# Mutating a nanobody against a STAS domain protein

The starting design is a 114-residue nanobody, modelled against a largely helical surface of a STAS domain-containing protein from an Omnitrophica bacterium. All structures and binding effects here are inferred by computation, not observed in experiments.

Target: MSSENSKFDQESRVEDGIVIWEVNGALRQDNLGDLKKKLGKLLHEGHHYFIFDFEGLNALDSQGIGFFISALREIRSRNGRMVLIRVDAKFAALFELTLLNRVFEMFTDLETAKKSFGPVKDKEPV

Starting nanobody: QVQLVESGGGLVQAGGSLRLSCAASGSLFGVIFMGWYRQAPGKQRELVAAIFIEGIIAYADSVKGRFTLSRDNAKNTVYLQMNSLKPEDTAVYYCNVWKSDSYWGQGTQVTVSS

In silico complex, binder last:
Amino acid sequence: MSSENSKFDQESRVEDGIVIWEVNGALRQDNLGDLKKKLGKLLHEGHHYFIFDFEGLNALDSQGIGFFISALREIRSRNGRMVLIRVDAKFAALFELTLLNRVFEMFTDLETAKKSFGPVKDKEPV
Amino acid sequence: QVQLVESGGGLVQAGGSLRLSCAASGSLFGVIFMGWYRQAPGKQRELVAAIFIEGIIAYADSVKGRFTLSRDNAKNTVYLQMNSLKPEDTAVYYCNVWKSDSYWGQGTQVTVSS
């Protein structure tokens, strides 16, 4: 899998009231518009609990990091919570050097992350 | 493209306070964070406080509760209020801006006497 030429792909689902959001490939500036739009839609629909799954992420530049910082703030402003899972060692090391490990909540796997939320209800239909 | 000017360092007794300033000029478009690093003799440079593009602030454990980072957007200036200073806080303090590259000030000496 080539890190420089990896297509960015993303997909989400809801499990137990939590948005599970997979991000794959190389996250670059031209992919951020779609991510921002989707986040806005999910928040408007009443979703406040998010797990971003980094397993398939090969590249993350400063603008991509900026998206996750902005997402964290927006989710928190709605009394929500955002966590990251399966963060590769190279990204975890970068986060440690920049104190982002004090900003982002991270877990090794989905099951542990879901348990950390406790009981969460699905969004009710209006 | 970003120029940084630090000020506010000096000599202070343990338990005292200092306020560091970092004024930025040039384009701040695309900046991810502004922060303060410090380097004591014989040690590696460490990040002690940072403010991120959305206003999120993070501190190293060694300074949390004693140091406060703030920003004046009108002056493009960040401040580091350092209270309850200890001799181990003695270091050269550097302002840093990160966007695609890092930009650094010249550093300001902080010396805390026992």

Numbering runs sequentially along each chain and follows no antibody scheme.

In CDR2, Phe52 packs against target Ile69 and Leu100, Ile56 against target Leu72 and Val103, and Ala58 against target Leu99. Glu54 lies along target Ile69, Ser70 and Arg73, with a hydrogen bond to Ser70 and both a salt bridge and a backbone hydrogen bond to Arg73.

Ile32 in CDR1 meets target Ser62, while Trp98 in CDR3 meets target Ser62 and Ile65. From the framework, Leu47 rests on target Thr98 and Leu99, and Asp61 forms a salt bridge with target Arg102.

Each candidate is made by mutating the incumbent, the best nanobody so far, and is compared with it.

## Candidate 1: p.Phe52Met and p.Ile53Val

With p.Phe52Met and p.Ile53Val in CDR2, the nanobody ranks worse. Phe52 supplies a rigid ring against target Ile69 and Leu100, whereas Ile53 only grazes target Gly66 and Ser70. The mutant cannot be placed confidently. Flexible methionine may replace the ring poorly, but the two effects cannot be separated.

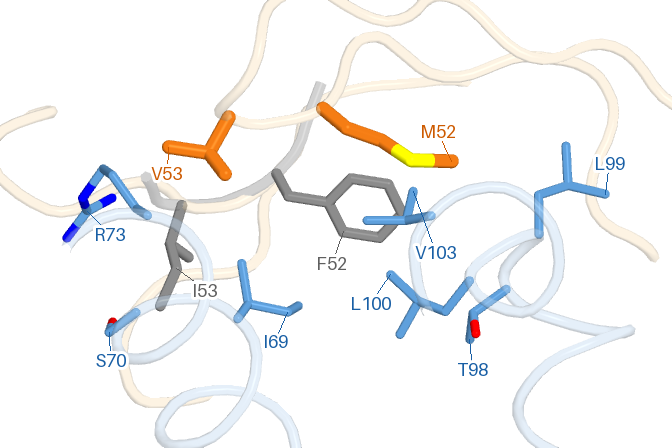
p.Phe52Met and p.Ile53Val near target Ile69, Ser70 and Leu100, with old side chains gray, new ones orange and target residues blue. These views use one predicted model apiece and draw its polar contacts as dashes; the text counts only contacts that most of the models share.

## Candidate 2: p.Tyr59Asp and p.Lys99Ala

Combining p.Tyr59Asp in CDR2 with p.Lys99Ala in CDR3 gives a poorer predicted binder. In the incumbent, Tyr59 brushes target Leu99 and Arg102, and Lys99 brushes target Ser62. Such light contacts do not explain why the mutant's pose becomes uncertain.

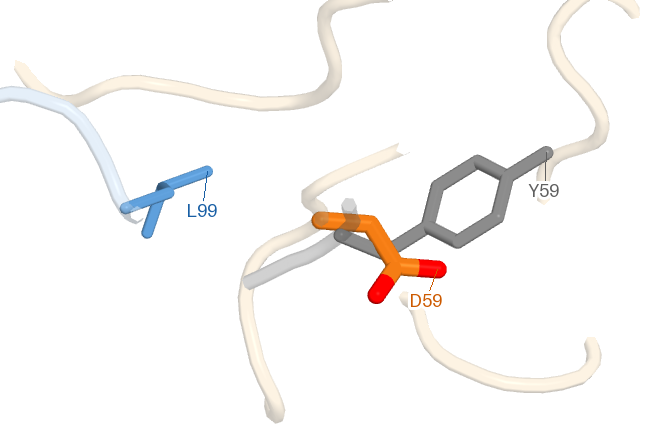
p.Tyr59Asp beside target Leu99, overlaid on the incumbent's pose.

## Candidate 3: p.Gly30Ser and p.Glu54Asp

The pair p.Gly30Ser and p.Glu54Asp ranks worse. Gly30, in CDR1, scarcely reaches target Gln63. Aspartate keeps the charge of Glu54 but is one carbon shorter, so it may meet target Ser70 and Arg73 less comfortably. Without a reliable pose, that remains a guess.

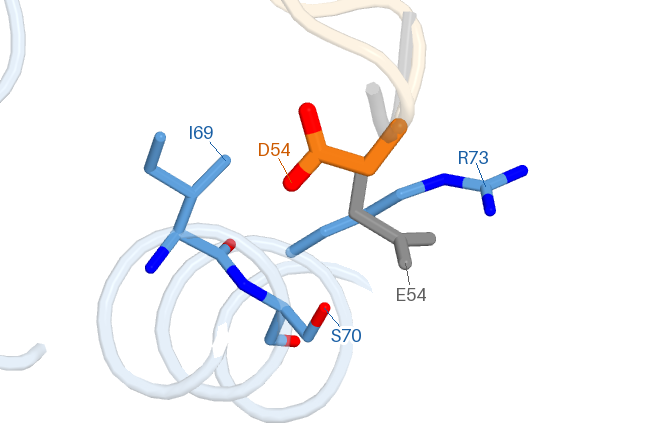
p.Glu54Asp overlaid on the incumbent's pose, with target Ile69, Ser70 and Arg73.

## Candidate 4: p.Phe52Tyr and p.Glu54Ile

A nanobody carrying p.Phe52Tyr and p.Glu54Ile is expected to be a weaker binder. The first mutation adds a hydroxyl to the ring beside target Ile69 and Leu100. The second puts a branched hydrocarbon where glutamate bonds to target Ser70 and Arg73. No dependable pose emerges, and this pair alone cannot show which mutation is responsible.

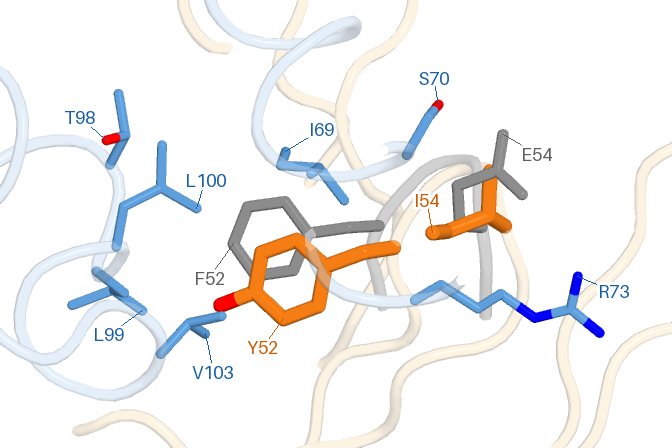
p.Phe52Tyr and p.Glu54Ile among target Ile69, Ser70, Arg73, Thr98 and Leu100.

## Candidate 5: p.Glu54Tyr and p.Trp98Gln

Introducing p.Glu54Tyr and p.Trp98Gln yields a poorer predicted binder. A bulky ring replaces the acid facing target Arg73, while a smaller, polar side chain replaces the tryptophan covering target Ser62 and Ile65. Either could account for the unsettled placement of the mutant.

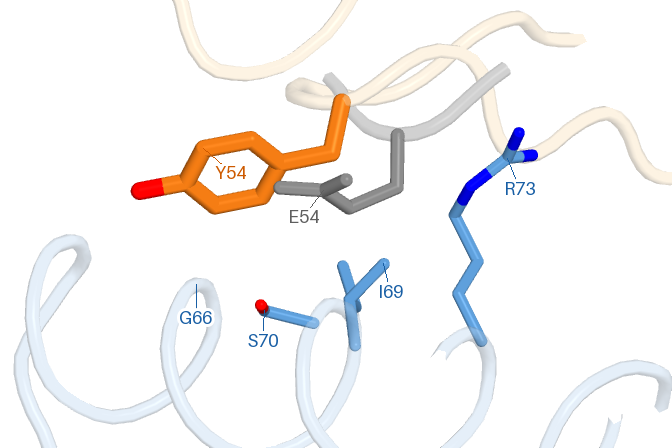
p.Glu54Tyr with target Gly66, Ile69, Ser70 and Arg73.

## Candidate 6: p.Ile56Leu and p.Ala58Asn

With p.Ile56Leu and p.Ala58Asn, the design ranks worse and has no trustworthy pose. Leucine shifts the branch point of the side chain touching target Leu72 and Val103. Asparagine puts an amide where a methyl group meets target Leu99. This nonpolar patch may be sensitive to shape, polarity or both.

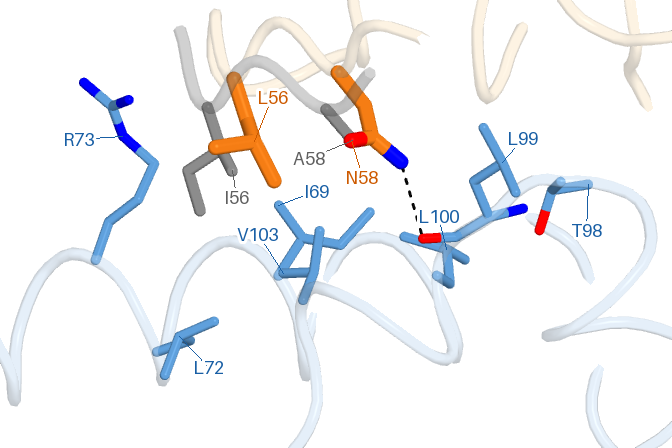
p.Ile56Leu and p.Ala58Asn facing target Leu72, Leu99 and Val103.

## Candidate 7: p.Gly30Gln and p.Glu54Leu

The candidate with p.Gly30Gln and p.Glu54Leu is expected to be a weaker binder. Glutamine adds bulk near target Gln63, and leucine cannot reproduce glutamate's side-chain bonds to target Ser70 and Arg73. Its position on the target is unresolved, and the starting design remains the incumbent.

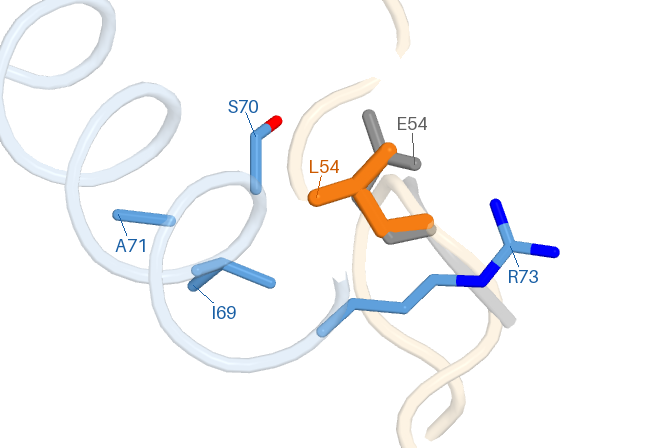
p.Glu54Leu laid onto the incumbent's pose, near target Ile69, Ser70, Ala71 and Arg73.

## Candidate 8: p.Phe52Tyr

On its own, p.Phe52Tyr is expected to be a much stronger binder and becomes the incumbent. The ring retains its packing on target Ile69 and Leu100, adds target Val103, and gains a hydrogen bond to the backbone of target Thr98. Tyrosine seems to suit a nonpolar site with a backbone partner within reach of its hydroxyl. In hindsight, p.Glu54Ile is the likely liability in candidate 4.

Neighbouring contacts shift too. Glu54 keeps its hydrogen bonds but loses the salt bridge, and Ile56 now packs only on target Val103.

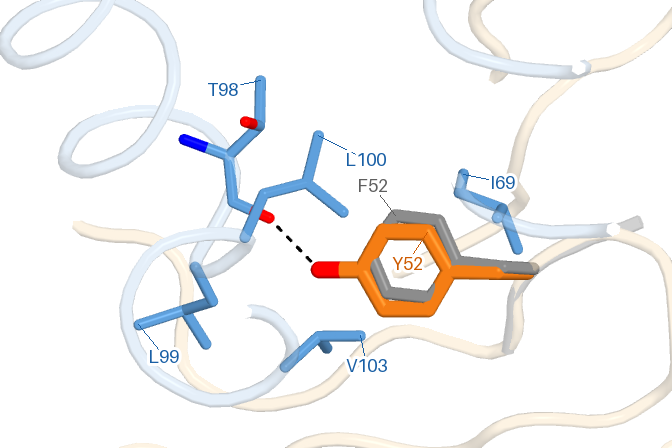
p.Phe52Tyr surrounded by target Ile69, Thr98, Leu99, Leu100 and Val103.

## Candidate 9: p.Tyr52Met and p.Tyr59Trp

Together, p.Tyr52Met and p.Tyr59Trp rank far worse. Methionine offers neither the ring nor the hydroxyl that Tyr52 presents to the target, and tryptophan enlarges a residue that only skims target Leu99 and Arg102. The pose is uncertain, and losing Tyr52 is a plausible, though not isolated, cause.

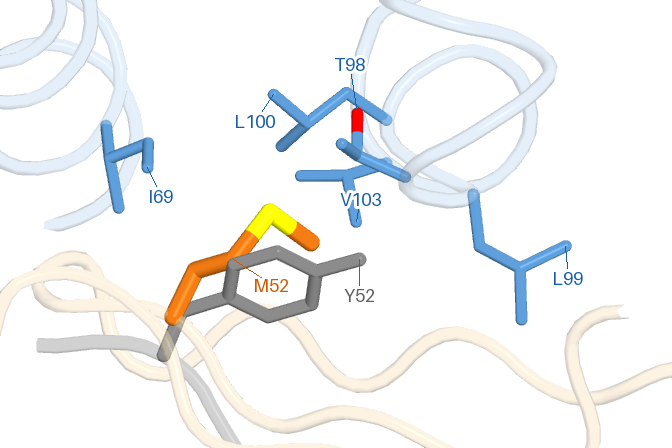
p.Tyr52Met superimposed on the incumbent's pose, with target Ile69, Thr98, Leu100 and Val103.

## Candidate 10: p.Tyr52His and p.Tyr59Gly

Pairing p.Tyr52His with p.Tyr59Gly produces a much poorer predicted binder, with no convincing placement. Histidine is shorter and more polar than tyrosine, so it may neither cover target Ile69 and Leu100 nor reach the target's Thr98 backbone. Glycine at 59 could also loosen the nanobody's own structure.

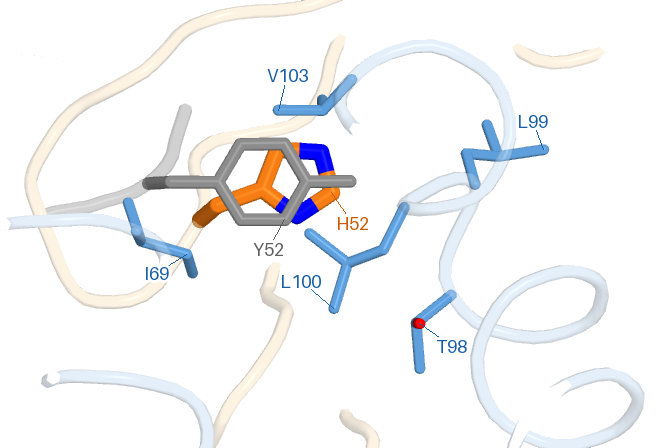
p.Tyr52His beside target Ile69, Thr98, Leu100 and Val103.

## Candidate 11: p.Tyr52Asn and p.Ala58Trp

The combination of p.Tyr52Asn and p.Ala58Trp ranks much worse. Asparagine can form hydrogen bonds but lacks tyrosine's reach and packing surface. Ala58 now only grazes target Leu99 and Val103, yet that need not mean there is room for tryptophan. The model is too uncertain to distinguish lost packing from crowding.

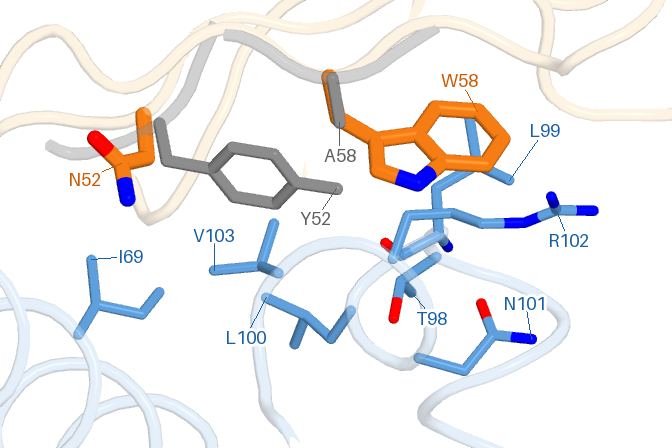
p.Tyr52Asn and p.Ala58Trp overlaid on the incumbent's pose, near target Ile69, Thr98, Leu99 and Val103.

## Candidate 12: p.Glu54Tyr

Alone, p.Glu54Tyr is expected to be a far weaker binder. Tyrosine still packs on target Ser70 and Arg73, but the hydrogen bond to Ser70 and the backbone hydrogen bond to Arg73 both disappear. The latter loss suggests that the ring disturbs how the loop sits against the helix.

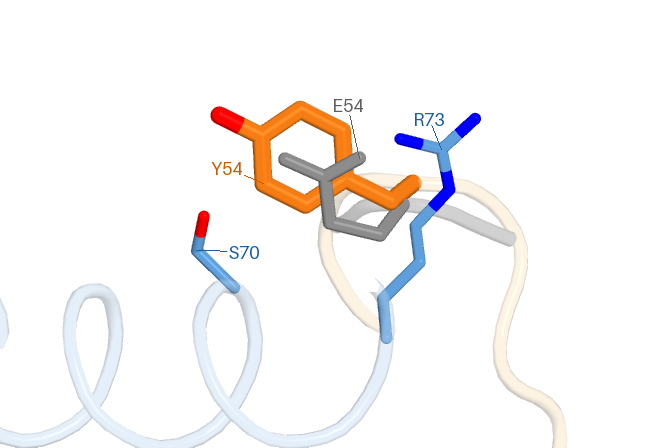
p.Glu54Tyr against target Ser70 and Arg73.

## Candidate 13: p.Ile56Leu and p.Tyr59Ile

With p.Ile56Leu and p.Tyr59Ile, the nanobody is a much poorer predicted binder. Ile56 packs on target Val103, and Tyr59 lies at the margin near target Leu99 and Arg102. The mutant has no well-defined pose. Leu56 has now appeared in two losing pairs, which casts suspicion on it without isolating it.

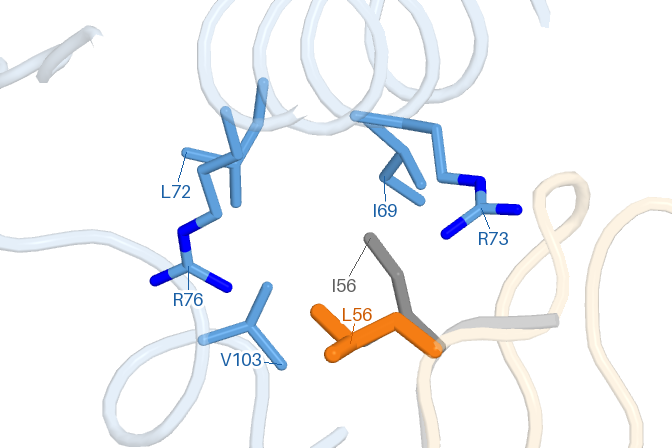
p.Ile56Leu laid onto the incumbent's pose, with target Ile69, Leu72, Arg73, Arg76 and Val103.

## Candidate 14: p.Glu54Met

The single mutation p.Glu54Met ranks far worse. Methionine has roughly glutamate's length but no carboxylate to bond with target Ser70, and the pose becomes unreliable. A sizeable nonpolar side chain seems ill suited to this polar spot.

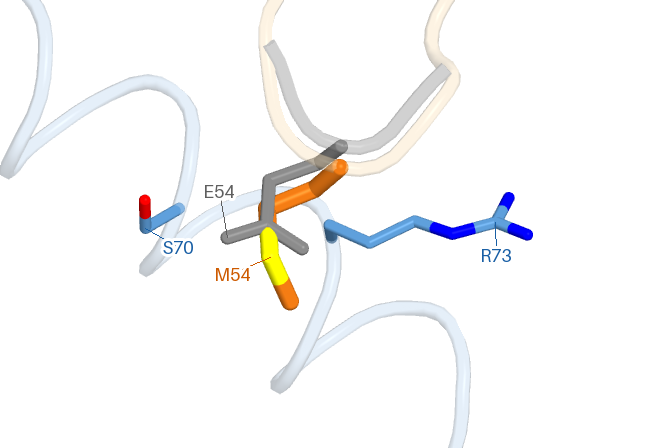
p.Glu54Met next to target Ser70 and Arg73.

## Candidate 15: p.Phe33Met and p.Glu54Gly

Combining p.Phe33Met with p.Glu54Gly gives a much better predicted binder, the new incumbent. In CDR1, Phe33 packs on target Thr98, whereas Met33 makes no consistent target contact. Gly54 gives up the bond to target Ser70 and only brushes target Arg73. Meanwhile, the nanobody's Ile32 gains packing on target Ile65.

Both mutated sites lose contacts, so the glutamate is evidently dispensable here. Glycine may let the loop turn more easily, or methionine may let CDR1 settle closer. Neither mutation can take the credit alone.

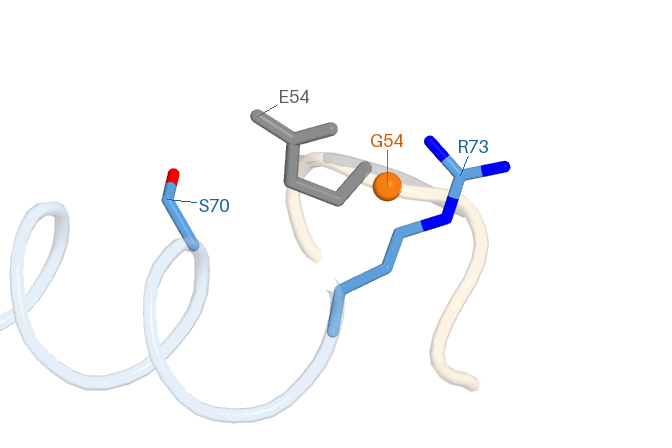
p.Glu54Gly near target Ser70 and Arg73.

## Candidate 16: p.Gly30Ser and p.Ile53Val

With p.Gly30Ser and p.Ile53Val, the design ranks about the same, and the incumbent stays. Gly30 now makes a backbone hydrogen bond to target Gln63, which serine preserves. The shorter Val53 keeps target Ile69 but loses target Gly66, while Tyr52 regains packing on target Val103, a contact missing in the incumbent. This tolerance hints that the partner mutations drove the losses in candidates 1 and 3, although the background differs.

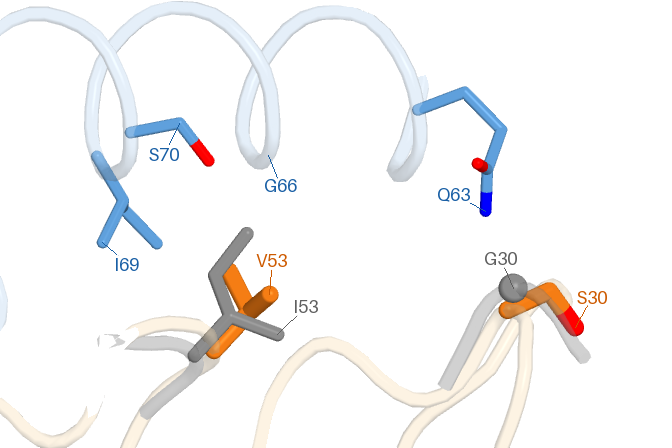
p.Gly30Ser and p.Ile53Val with target Gln63, Gly66, Ile69 and Ser70.

## Candidate 17: p.Gly55Asp and p.Ser102Gln

Adding p.Gly55Asp in CDR2 and p.Ser102Gln in CDR3 ranks better, and both are carried forward. Neither position touches the target consistently, before or after. Tyr52 recovers its packing on target Val103, but that also happens in candidate 16 without a gain, so the contacts leave the improvement unexplained.

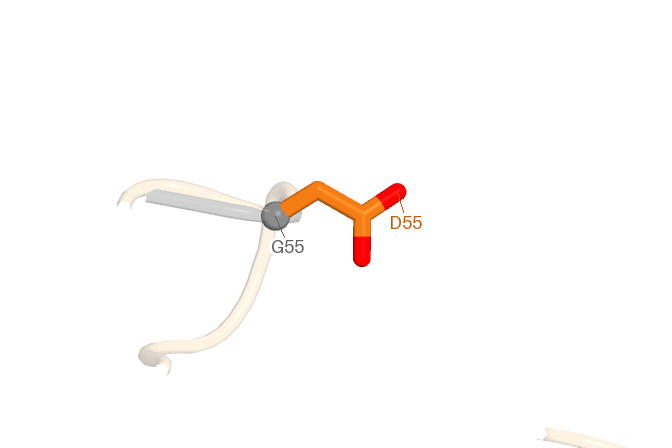
p.Gly55Asp, with no target residue close enough to be drawn.

## The final design

Candidate 17 is the best design overall. It ranks far better than the start and has a confidently predicted interface. It carries p.Phe33Met, p.Phe52Tyr, p.Glu54Gly, p.Gly55Asp and p.Ser102Gln.

Final nanobody: QVQLVESGGGLVQAGGSLRLSCAASGSLFGVIMMGWYRQAPGKQRELVAAIYIGDIIAYADSVKGRFTLSRDNAKNTVYLQMNSLKPEDTAVYYCNVWKSDQYWGQGTQVTVSS

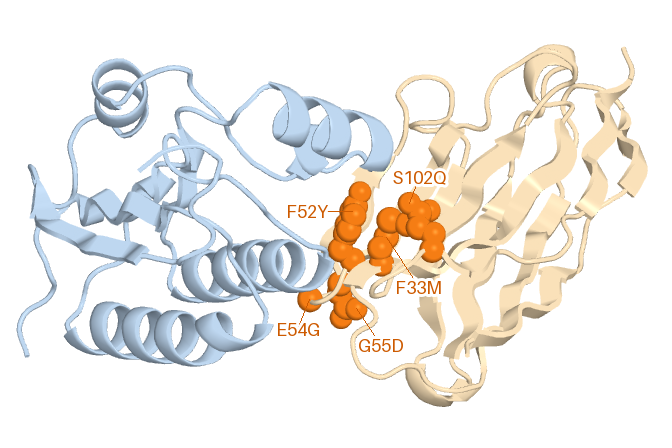
The final complex, with the target pale blue, the nanobody pale orange and side chains that differ from the start as orange spheres.

## What this target wants from a binder

Above all, the predictions favor tyrosine at nanobody position 52, packing on target Ile69, Leu100 and Val103 and hydrogen bonding to the backbone of target Thr98. It is the only improvement isolated to one mutation.

Around it, the favored design presents nonpolar side chains. Ile32 covers target Ser62, Ile65 and Gly66, and Trp98 covers target Ser62, Ile65 and Thr98. Leu47 meets target Thr98 and Leu99, and Ile56 meets target Val103. Ile53 lies on target Gly66 and Ile69, where valine also appears acceptable.

Polar contacts complete the modelled interface. Asp61 pairs with target Arg102, while Gly30, Gly54 and Lys99 make backbone hydrogen bonds with target Gln63, Arg73 and Ser62, respectively.

At position 54, the predictions favor glycine together with Met33, or otherwise the original glutamate. They argue against tyrosine and methionine there and, less directly, against isoleucine, leucine and aspartate. They also discourage replacing Tyr52 with methionine, histidine or asparagine. Every candidate altering Ile56, Ala58, Tyr59, Trp98 or Lys99 ranks worse, so keeping those residues is the cautious choice, though each of those candidates carries a second mutation.